# Redesigning a nanobody against a B12-binding domain-containing protein

The target was a bacterial B12-binding domain-containing protein.

Target sequence: MTAKARPKVIMAKLGLDGHSNGLRIVSKWLQDAGFTVVYLGLYNTAEGIIKAAREEDARIIGCSFLEGAHLYYVRRLAALARKYKMEDIRLVVGGTIPPGDVARLKKLGVCEVFTPGTPRSTIIAGLKALS

Starting nanobody, numbered sequentially rather than by an antibody scheme: QVQLVESGGGLVQAGGSLRLSCAASGFTLSDYDTAWYRQAPGKEREWVAAIFTKGNRTKYADSVKGRFTISRDNAKNTVYLQMNSLKPEDTAVYYCYVENENEYWGQGTQVTVSA

In silico complex, binder last:
Amino acid sequence: MTAKARPKVIMAKLGLDGHSNGLRIVSKWLQDAGFTVVYLGLYNTAEGIIKAAREEDARIIGCSFLEGAHLYYVRRLAALARKYKMEDIRLVVGGTIPPGDVARLKKLGVCEVFTPGTPRSTIIAGLKALS
Amino acid sequence: QVQLVESGGGLVQAGGSLRLSCAASGFTLSDYDTAWYRQAPGKEREWVAAIFTKGNRTKYADSVKGRFTISRDNAKNTVYLQMNSLKPEDTAVYYCYVENENEYWGQGTQVTVSA
């Protein structure tokens, strides 16, 4: 039996979506569950997130979207991951995602999509499985 | 064709003021959330201020609160950043940004604040 290192996750919102509560709450849950959380907060650029993931040597990126633009930003993150040779990133998307967009996000390389009402234990288990 | 053109940058001494302009063409600025970002040498692009369509609300990064004011002139289809009490750490290229399910960026305007 080998002890796992603390999994590291970037937690960020992209663009001008100013809703911070969910991002803060999930970040706290992950921290309490043994993750090292790199909390980037709000108003990030996609390039800034990929560069931060490289600098922190983090391969799990959690992004929350409550006001749309999730398809655009996920495409942008995937393109920048290729540009910066970070194609092994594990992208997780949360927030108010239309059900019809979940499959589209997964085709873009999103590992997990967590919608409103997803239990804390489900989110923690899903992210631990990516680490 | 969608275009954002920043202007108003330059060299100013610490404590001075500048007003940046972002003129839009090809769409109506007041229909979209607009922001200013900046990028200092060797640093990542960072958010500075935003003006939102809903309620004409504004928000500011902590580092600029009380010194910078974002505003919009709908008749001129232009967003402004009034920068007062400038500090050397405000030196950066300033970018206009519009969020419309896509990213629209201007070319940037250089602001240099000398000690």

All structures and binding effects described here were predicted by computation, and none was measured.

## F52->V

The first mutant put valine at binder position 52 in CDR2, where phenylalanine had rested against the target's L16. Relative to the starting design, the incumbent at this point, the replacement was predicted to disfavor complex formation. No reliable binding arrangement emerged. Valine is hydrophobic too, but it probably lacked the reach and broad face of the ring. F52 stayed.

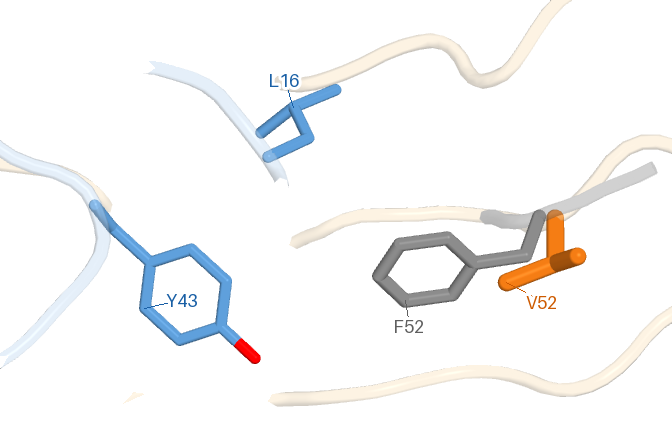
F52->V overlaid on the earlier pose near target L16 and Y43, with the old side chain gray, the new one orange and target residues blue. These views use one predicted model apiece and draw its polar contacts as dashes; a bond that most other predictions lack is treated as absent in the text.

## Y97->H

The binder's Y97, in CDR3, touched target L16 and hydrogen-bonded to target Y73. Taken on its own, histidine here appeared to weaken predicted binding, and it was not kept. The mutant could not be placed on the target with confidence. A smaller, more polar ring may have been a poor neighbor for leucine.

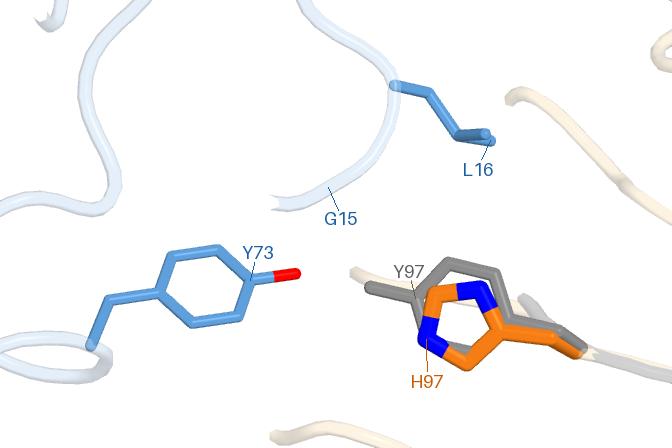
Y97->H overlaid on the earlier pose, with target G15, L16 and Y73.

## A35->P

In the binder's CDR1, the small side chain of A35 also lay against target L16. With proline in its place, the nanobody was expected to bind about equally well. The modelled pose changed, however, and P35 met target Y43 instead. Proline restricts the backbone, which may explain the rearrangement, but it brought no clear advantage and the incumbent stood.

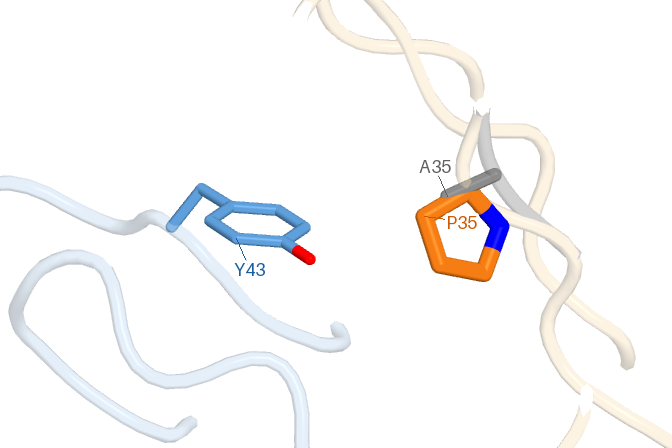
A35->P beside target Y43, with the old binder overlaid on the new pose.

## E103->F

The binder's E103, in CDR3, lay against target Y72 and Y73, hydrogen-bonded to Y72 through both backbone and side chain, and formed a salt bridge with target R76. Consider phenylalanine at this position, which worsened predicted binding and left no dependable pose. A ring might seem a natural partner for tyrosines, but it offers neither the charge nor the hydrogen-bonding oxygens of glutamate, and that probably mattered more.

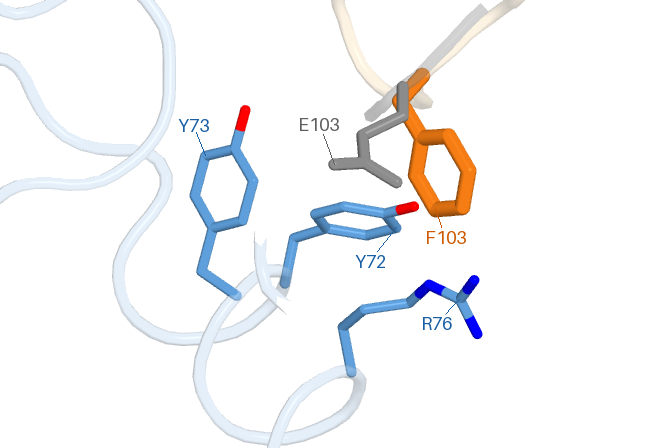
E103->F overlaid on the earlier pose, with target Y72, Y73 and R76.

## E99->P

Another CDR3 glutamate, the binder's E99, touched target L16 and hydrogen-bonded to its backbone, as well as to target Y73. What proline produced here was weaker predicted binding, with no trustworthy placement. Its side chain cannot make those hydrogen bonds, and its rigid ring may also have distorted CDR3.

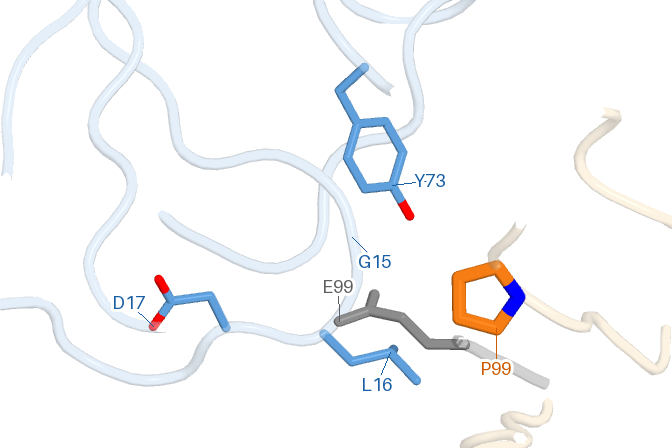
E99->P with target G15, L16, D17 and Y73.

## F52->N

This mutant exchanged the binder's F52, which leaned on target L16, for asparagine. Compared with the incumbent, still the starting design, it seemed to disfavor the modelled complex. Its contacts could not be assigned reliably, but a short polar amide would be an unlikely substitute for a ring covering a hydrophobic side chain.

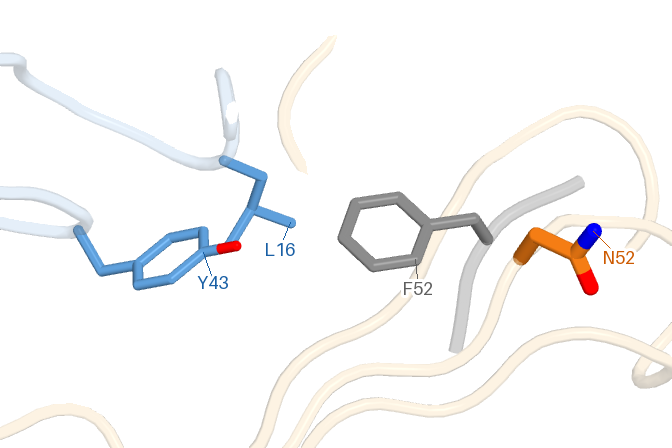
F52->N overlaid on the earlier pose, with target L16 and Y43.

## N102->R

The binder's N102, in CDR3, sat against Y72 on a target helix. By itself, replacing it with arginine appeared to favor binding in the prediction, and this mutant became the incumbent.

R102 still touched Y72. Elsewhere, binder D33 gained contact with target L16, while binder E99 lost its hydrogen bond to target Y73 and binder E103 stopped touching that ring. A long, positively charged side chain can lie favorably along an aromatic face, which may explain the gain despite those losses.

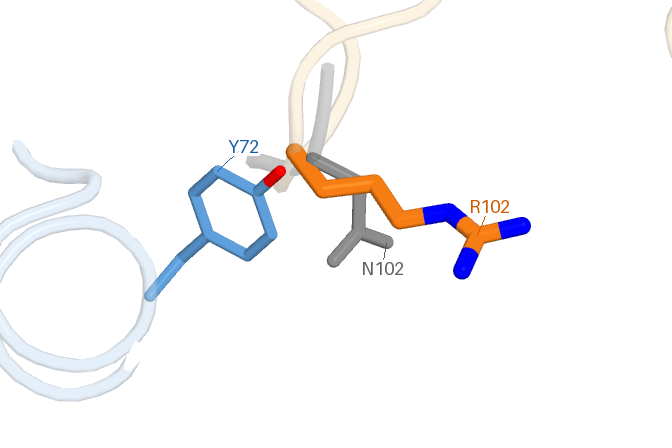
N102->R beside target Y72.

## R102->K

The newly installed binder R102, resting on target Y72, was next changed to lysine. With that replacement made, the nanobody was predicted to bind about as well as before. K102 kept the Y72 contact, and binder E99 recovered its hydrogen bond to target Y73. Length and positive charge, which both residues share, probably counted for more than arginine's particular head group. The incumbent kept R102.

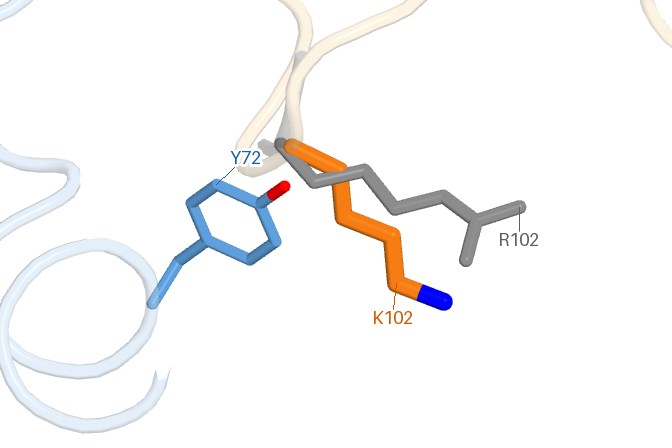
R102->K beside target Y72.

## Y97->H alongside R102

Histidine was tried again at binder position 97, now with R102 present. The tyrosine still touched target L16 and hydrogen-bonded to target Y73. Here was a replacement that greatly worsened predicted binding, once more without a credible pose. The improvement at 102 evidently did not make up for a small polar ring beside the target's leucine.

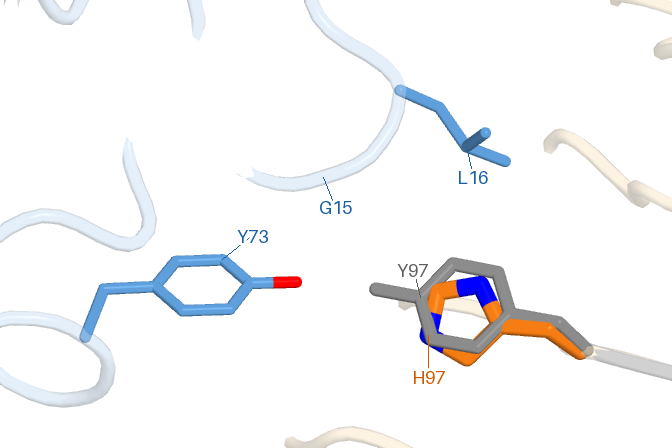
Y97->H overlaid on the earlier design's pose, near target G15, L16 and Y73.

## E103->R

In the incumbent, binder E103 touched and hydrogen-bonded to target Y72 and paired with target R76. What arginine produced in its place was much weaker predicted binding, and no settled arrangement. Reversing the charge would turn attraction to R76 into repulsion, and the longer side chain may also have fitted poorly by the tyrosines.

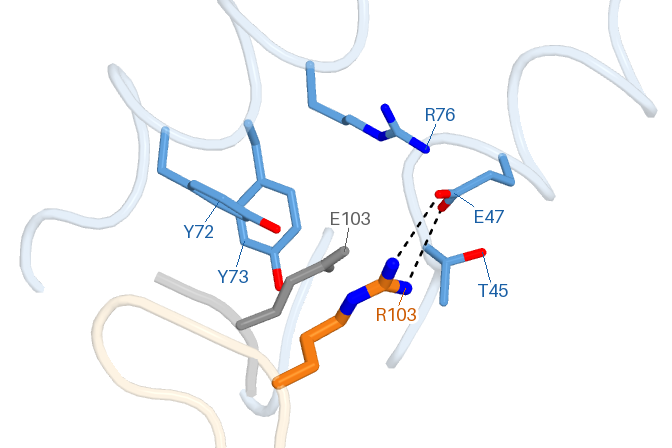
E103->R with target T45, E47, Y72, Y73 and R76.

## E103->A

Alanine cut the same binder glutamate, the partner of target Y72 and R76, back to a methyl group. Relative to the incumbent, this was computed to strongly disfavor complex formation, and the pose was again uncertain. Since alanine adds neither bulk nor positive charge, the simplest reading of all three replacements at 103 was that glutamate's own polar interactions were valuable.

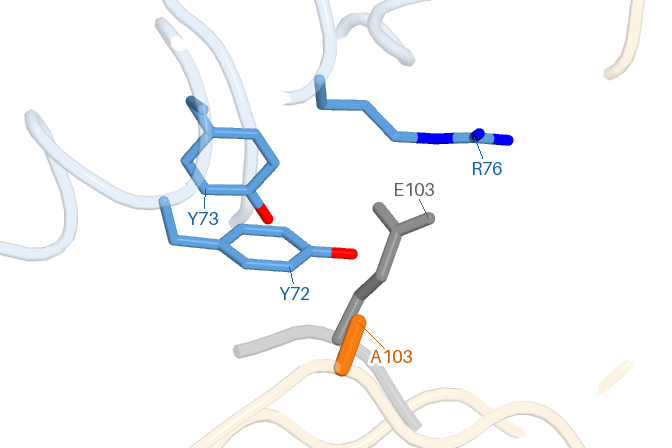
E103->A overlaid on the earlier pose, with target Y72, Y73 and R76.

## Y97->R

Arginine next took the place of binder Y97, the neighbor of target L16 and Y73. On its own, the replacement appeared to disfavor predicted binding, and it yielded no reliable contacts. Arginine, like histidine, can form hydrogen bonds, so that ability alone seemed insufficient. Holding a charge against a hydrophobic leucine was probably costly.

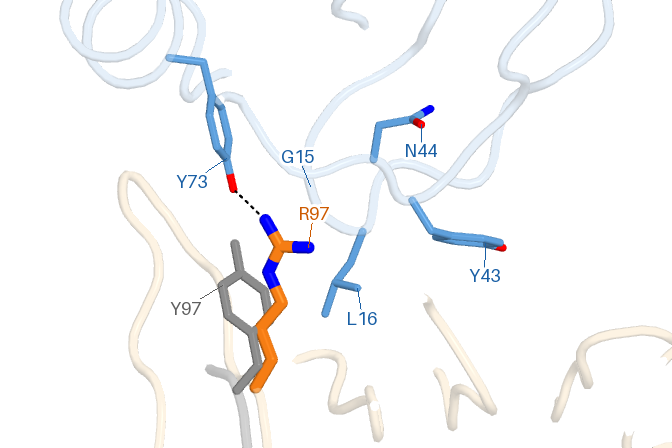
Y97->R with target G15, L16, Y43, N44 and Y73.

## K59->F

The binder's K59, in CDR2, only grazed target G18 and Y43. With phenylalanine there, the nanobody was expected to bind far worse, and it had no convincing position on the target. The lysine's light contacts did not explain so large a loss. K59 was retained.

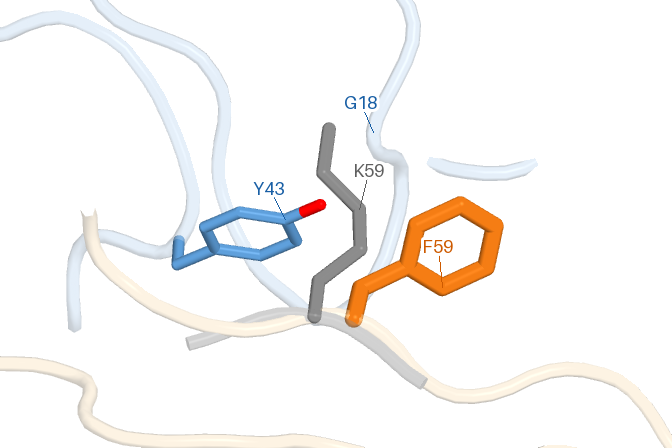
K59->F with target G18 and Y43.

## F52->A

In the incumbent, the ring of binder F52 lay against both L16 and Y43 of the target. Consider its replacement with alanine, which sharply worsened predicted binding and left the pose unresolved. As with valine and asparagine, the likely cause was lost coverage, since a methyl group could hardly span these two loop residues.

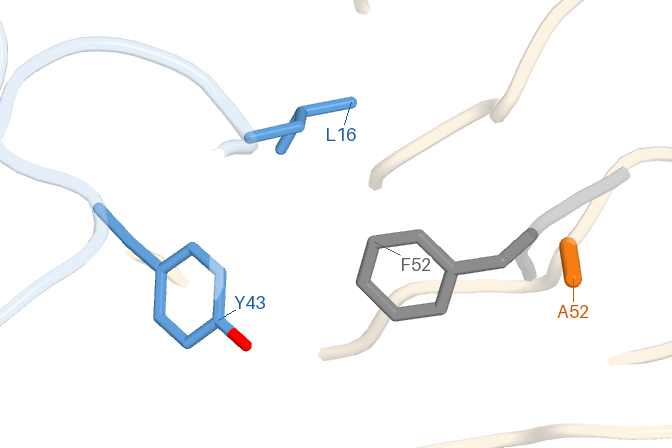
F52->A overlaid on the earlier pose, with target L16 and Y43.

## E99->Q

Binder E99 now touched target G15 and L16 and hydrogen-bonded to the L16 backbone. What glutamine produced there was much tighter predicted binding, and the mutant, carrying Q99 and R102, became the incumbent.

Q99 kept the G15 contact and the backbone hydrogen bond, though it no longer pressed against L16. Binder E101 gained contact with target G68, and binder E103 gained a hydrogen bond to target Y73 while losing its salt bridge to target R76.

Glutamine has nearly the shape of glutamate, but it is neutral and can donate as well as accept hydrogen bonds. It probably cost less to bury against this loop, while preserving the polar contact that proline could not offer. The result also suggested that the R76 salt bridge was dispensable, at least in this design.

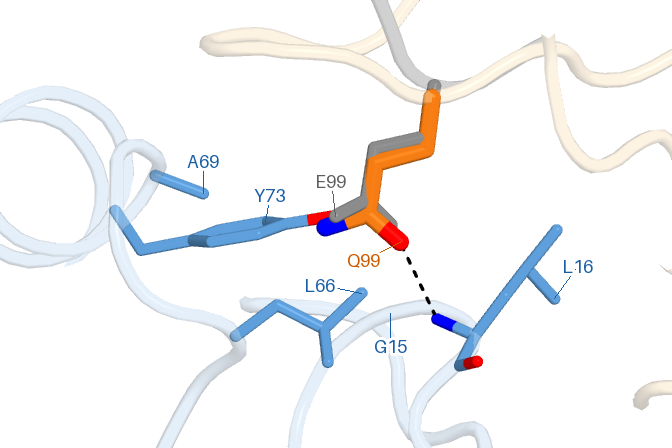
E99->Q with target G15, L16, L66, A69 and Y73.

## E101->H

The binder's E101, in CDR3, had just come to rest on target G68. Relative to the incumbent, histidine here seemed to leave predicted complex formation about unchanged. H101 only brushed target G68, A69 and Y72, which suggested that the glutamate's contact contributed little or was easily offset. The replacement was not carried forward.

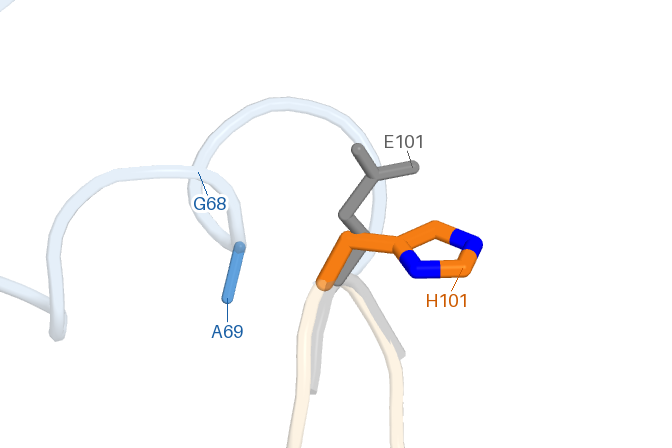
E101->H with target G68 and A69.

## F52->L

Leucine was then substituted for binder F52, which in this incumbent touched target L16. Taken alone, the replacement appeared to disfavor binding in the model. L52 made no consistent contact with the target, and binder E101 lost its contact with target G68. Even a sizeable hydrophobic side chain fell short, so the four replacements at 52 together pointed to a need for the ring's reach and flat shape.

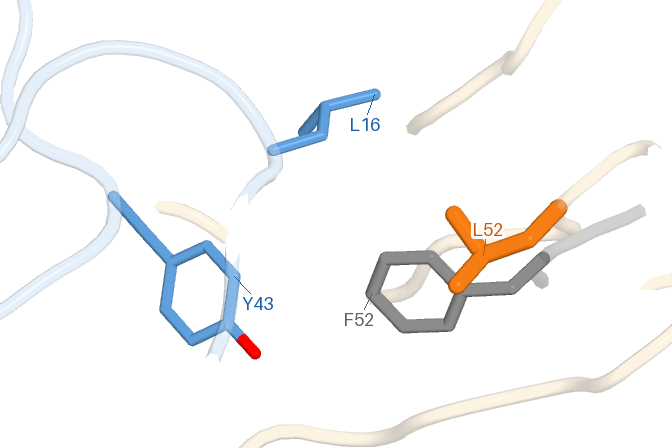
F52->L with target L16 and Y43.

## Y97->L

Binder Y97 still lay against target L16 and hydrogen-bonded to target Y73. With leucine in its place, the nanobody was predicted to bind better, and this mutant became the incumbent.

L97 kept the L16 contact and gave up the hydrogen bond. Binder Q99 gained contact with target L66 while losing its G15 contact and its bond to the L16 backbone. Set beside histidine and arginine, leucine suggested that position 97 mainly needed a nonpolar surface. Its smaller size may also have given Q99 room to settle differently.

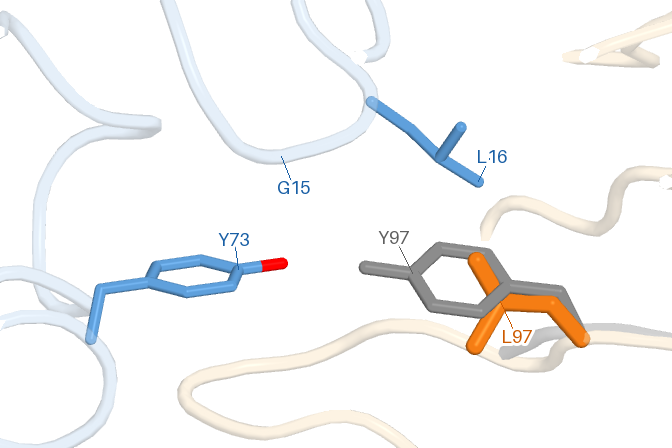
Y97->L with target G15, L16 and Y73.

## The final design: Y97->L/E99->Q/N102->R

The best design carried three replacements, all in CDR3 and each beneficial in the prediction when it was added. It was predicted to bind far better than the starting nanobody, and its interface was modelled with confidence.

Final sequence: QVQLVESGGGLVQAGGSLRLSCAASGFTLSDYDTAWYRQAPGKEREWVAAIFTKGNRTKYADSVKGRFTISRDNAKNTVYLQMNSLKPEDTAVYYCLVQNEREYWGQGTQVTVSA

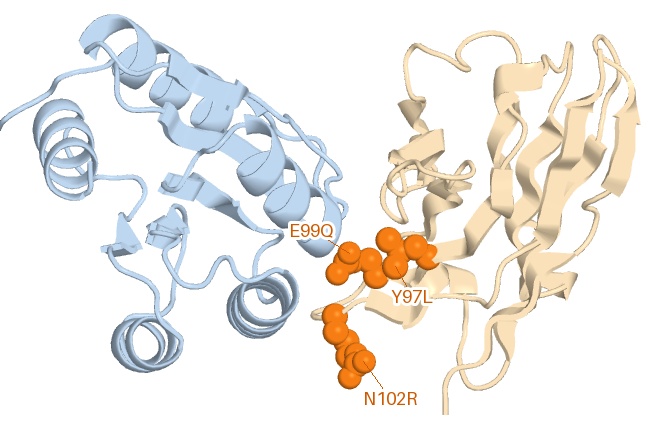
The final complex, with the target pale blue, the binder pale orange and the side chains of Y97->L/E99->Q/N102->R as orange spheres.

## What this target wanted from a binder

The predictions favored a largely nonpolar surround for the target's L16, which binder D33, A35, F52, L97 and Q99 all touched in the final model. Position 52 did best with phenylalanine, which also reached target Y43. Position 97 preferred leucine to tyrosine, even at the cost of a hydrogen bond. Position 99 favored neutral, polar glutamine, which ended up against target L16 and L66 and hydrogen-bonded to Y73.

At the target's helical Y72 and Y73, the predictions favored a long, positive side chain at binder position 102, either arginine or lysine, and glutamate at 103. Lysine was worth keeping at binder position 59, where it finally hydrogen-bonded to the backbone of target G18. Binder positions 35 and 101 each tolerated the one replacement tried, although proline at 35 changed the pose.

The binder's framework also took part. Its Y37 hydrogen-bonded to the backbone of target Y43, W47 lay against that tyrosine, Y37 and W105 touched target T45, and E44 formed a salt bridge with target K51. These positions were never varied, so their preferences remained untested.

The changes to avoid, as far as the predictions went, were smaller nonaromatic residues at binder position 52, histidine or arginine at 97, proline at 99, phenylalanine at 59, and the loss of glutamate at 103.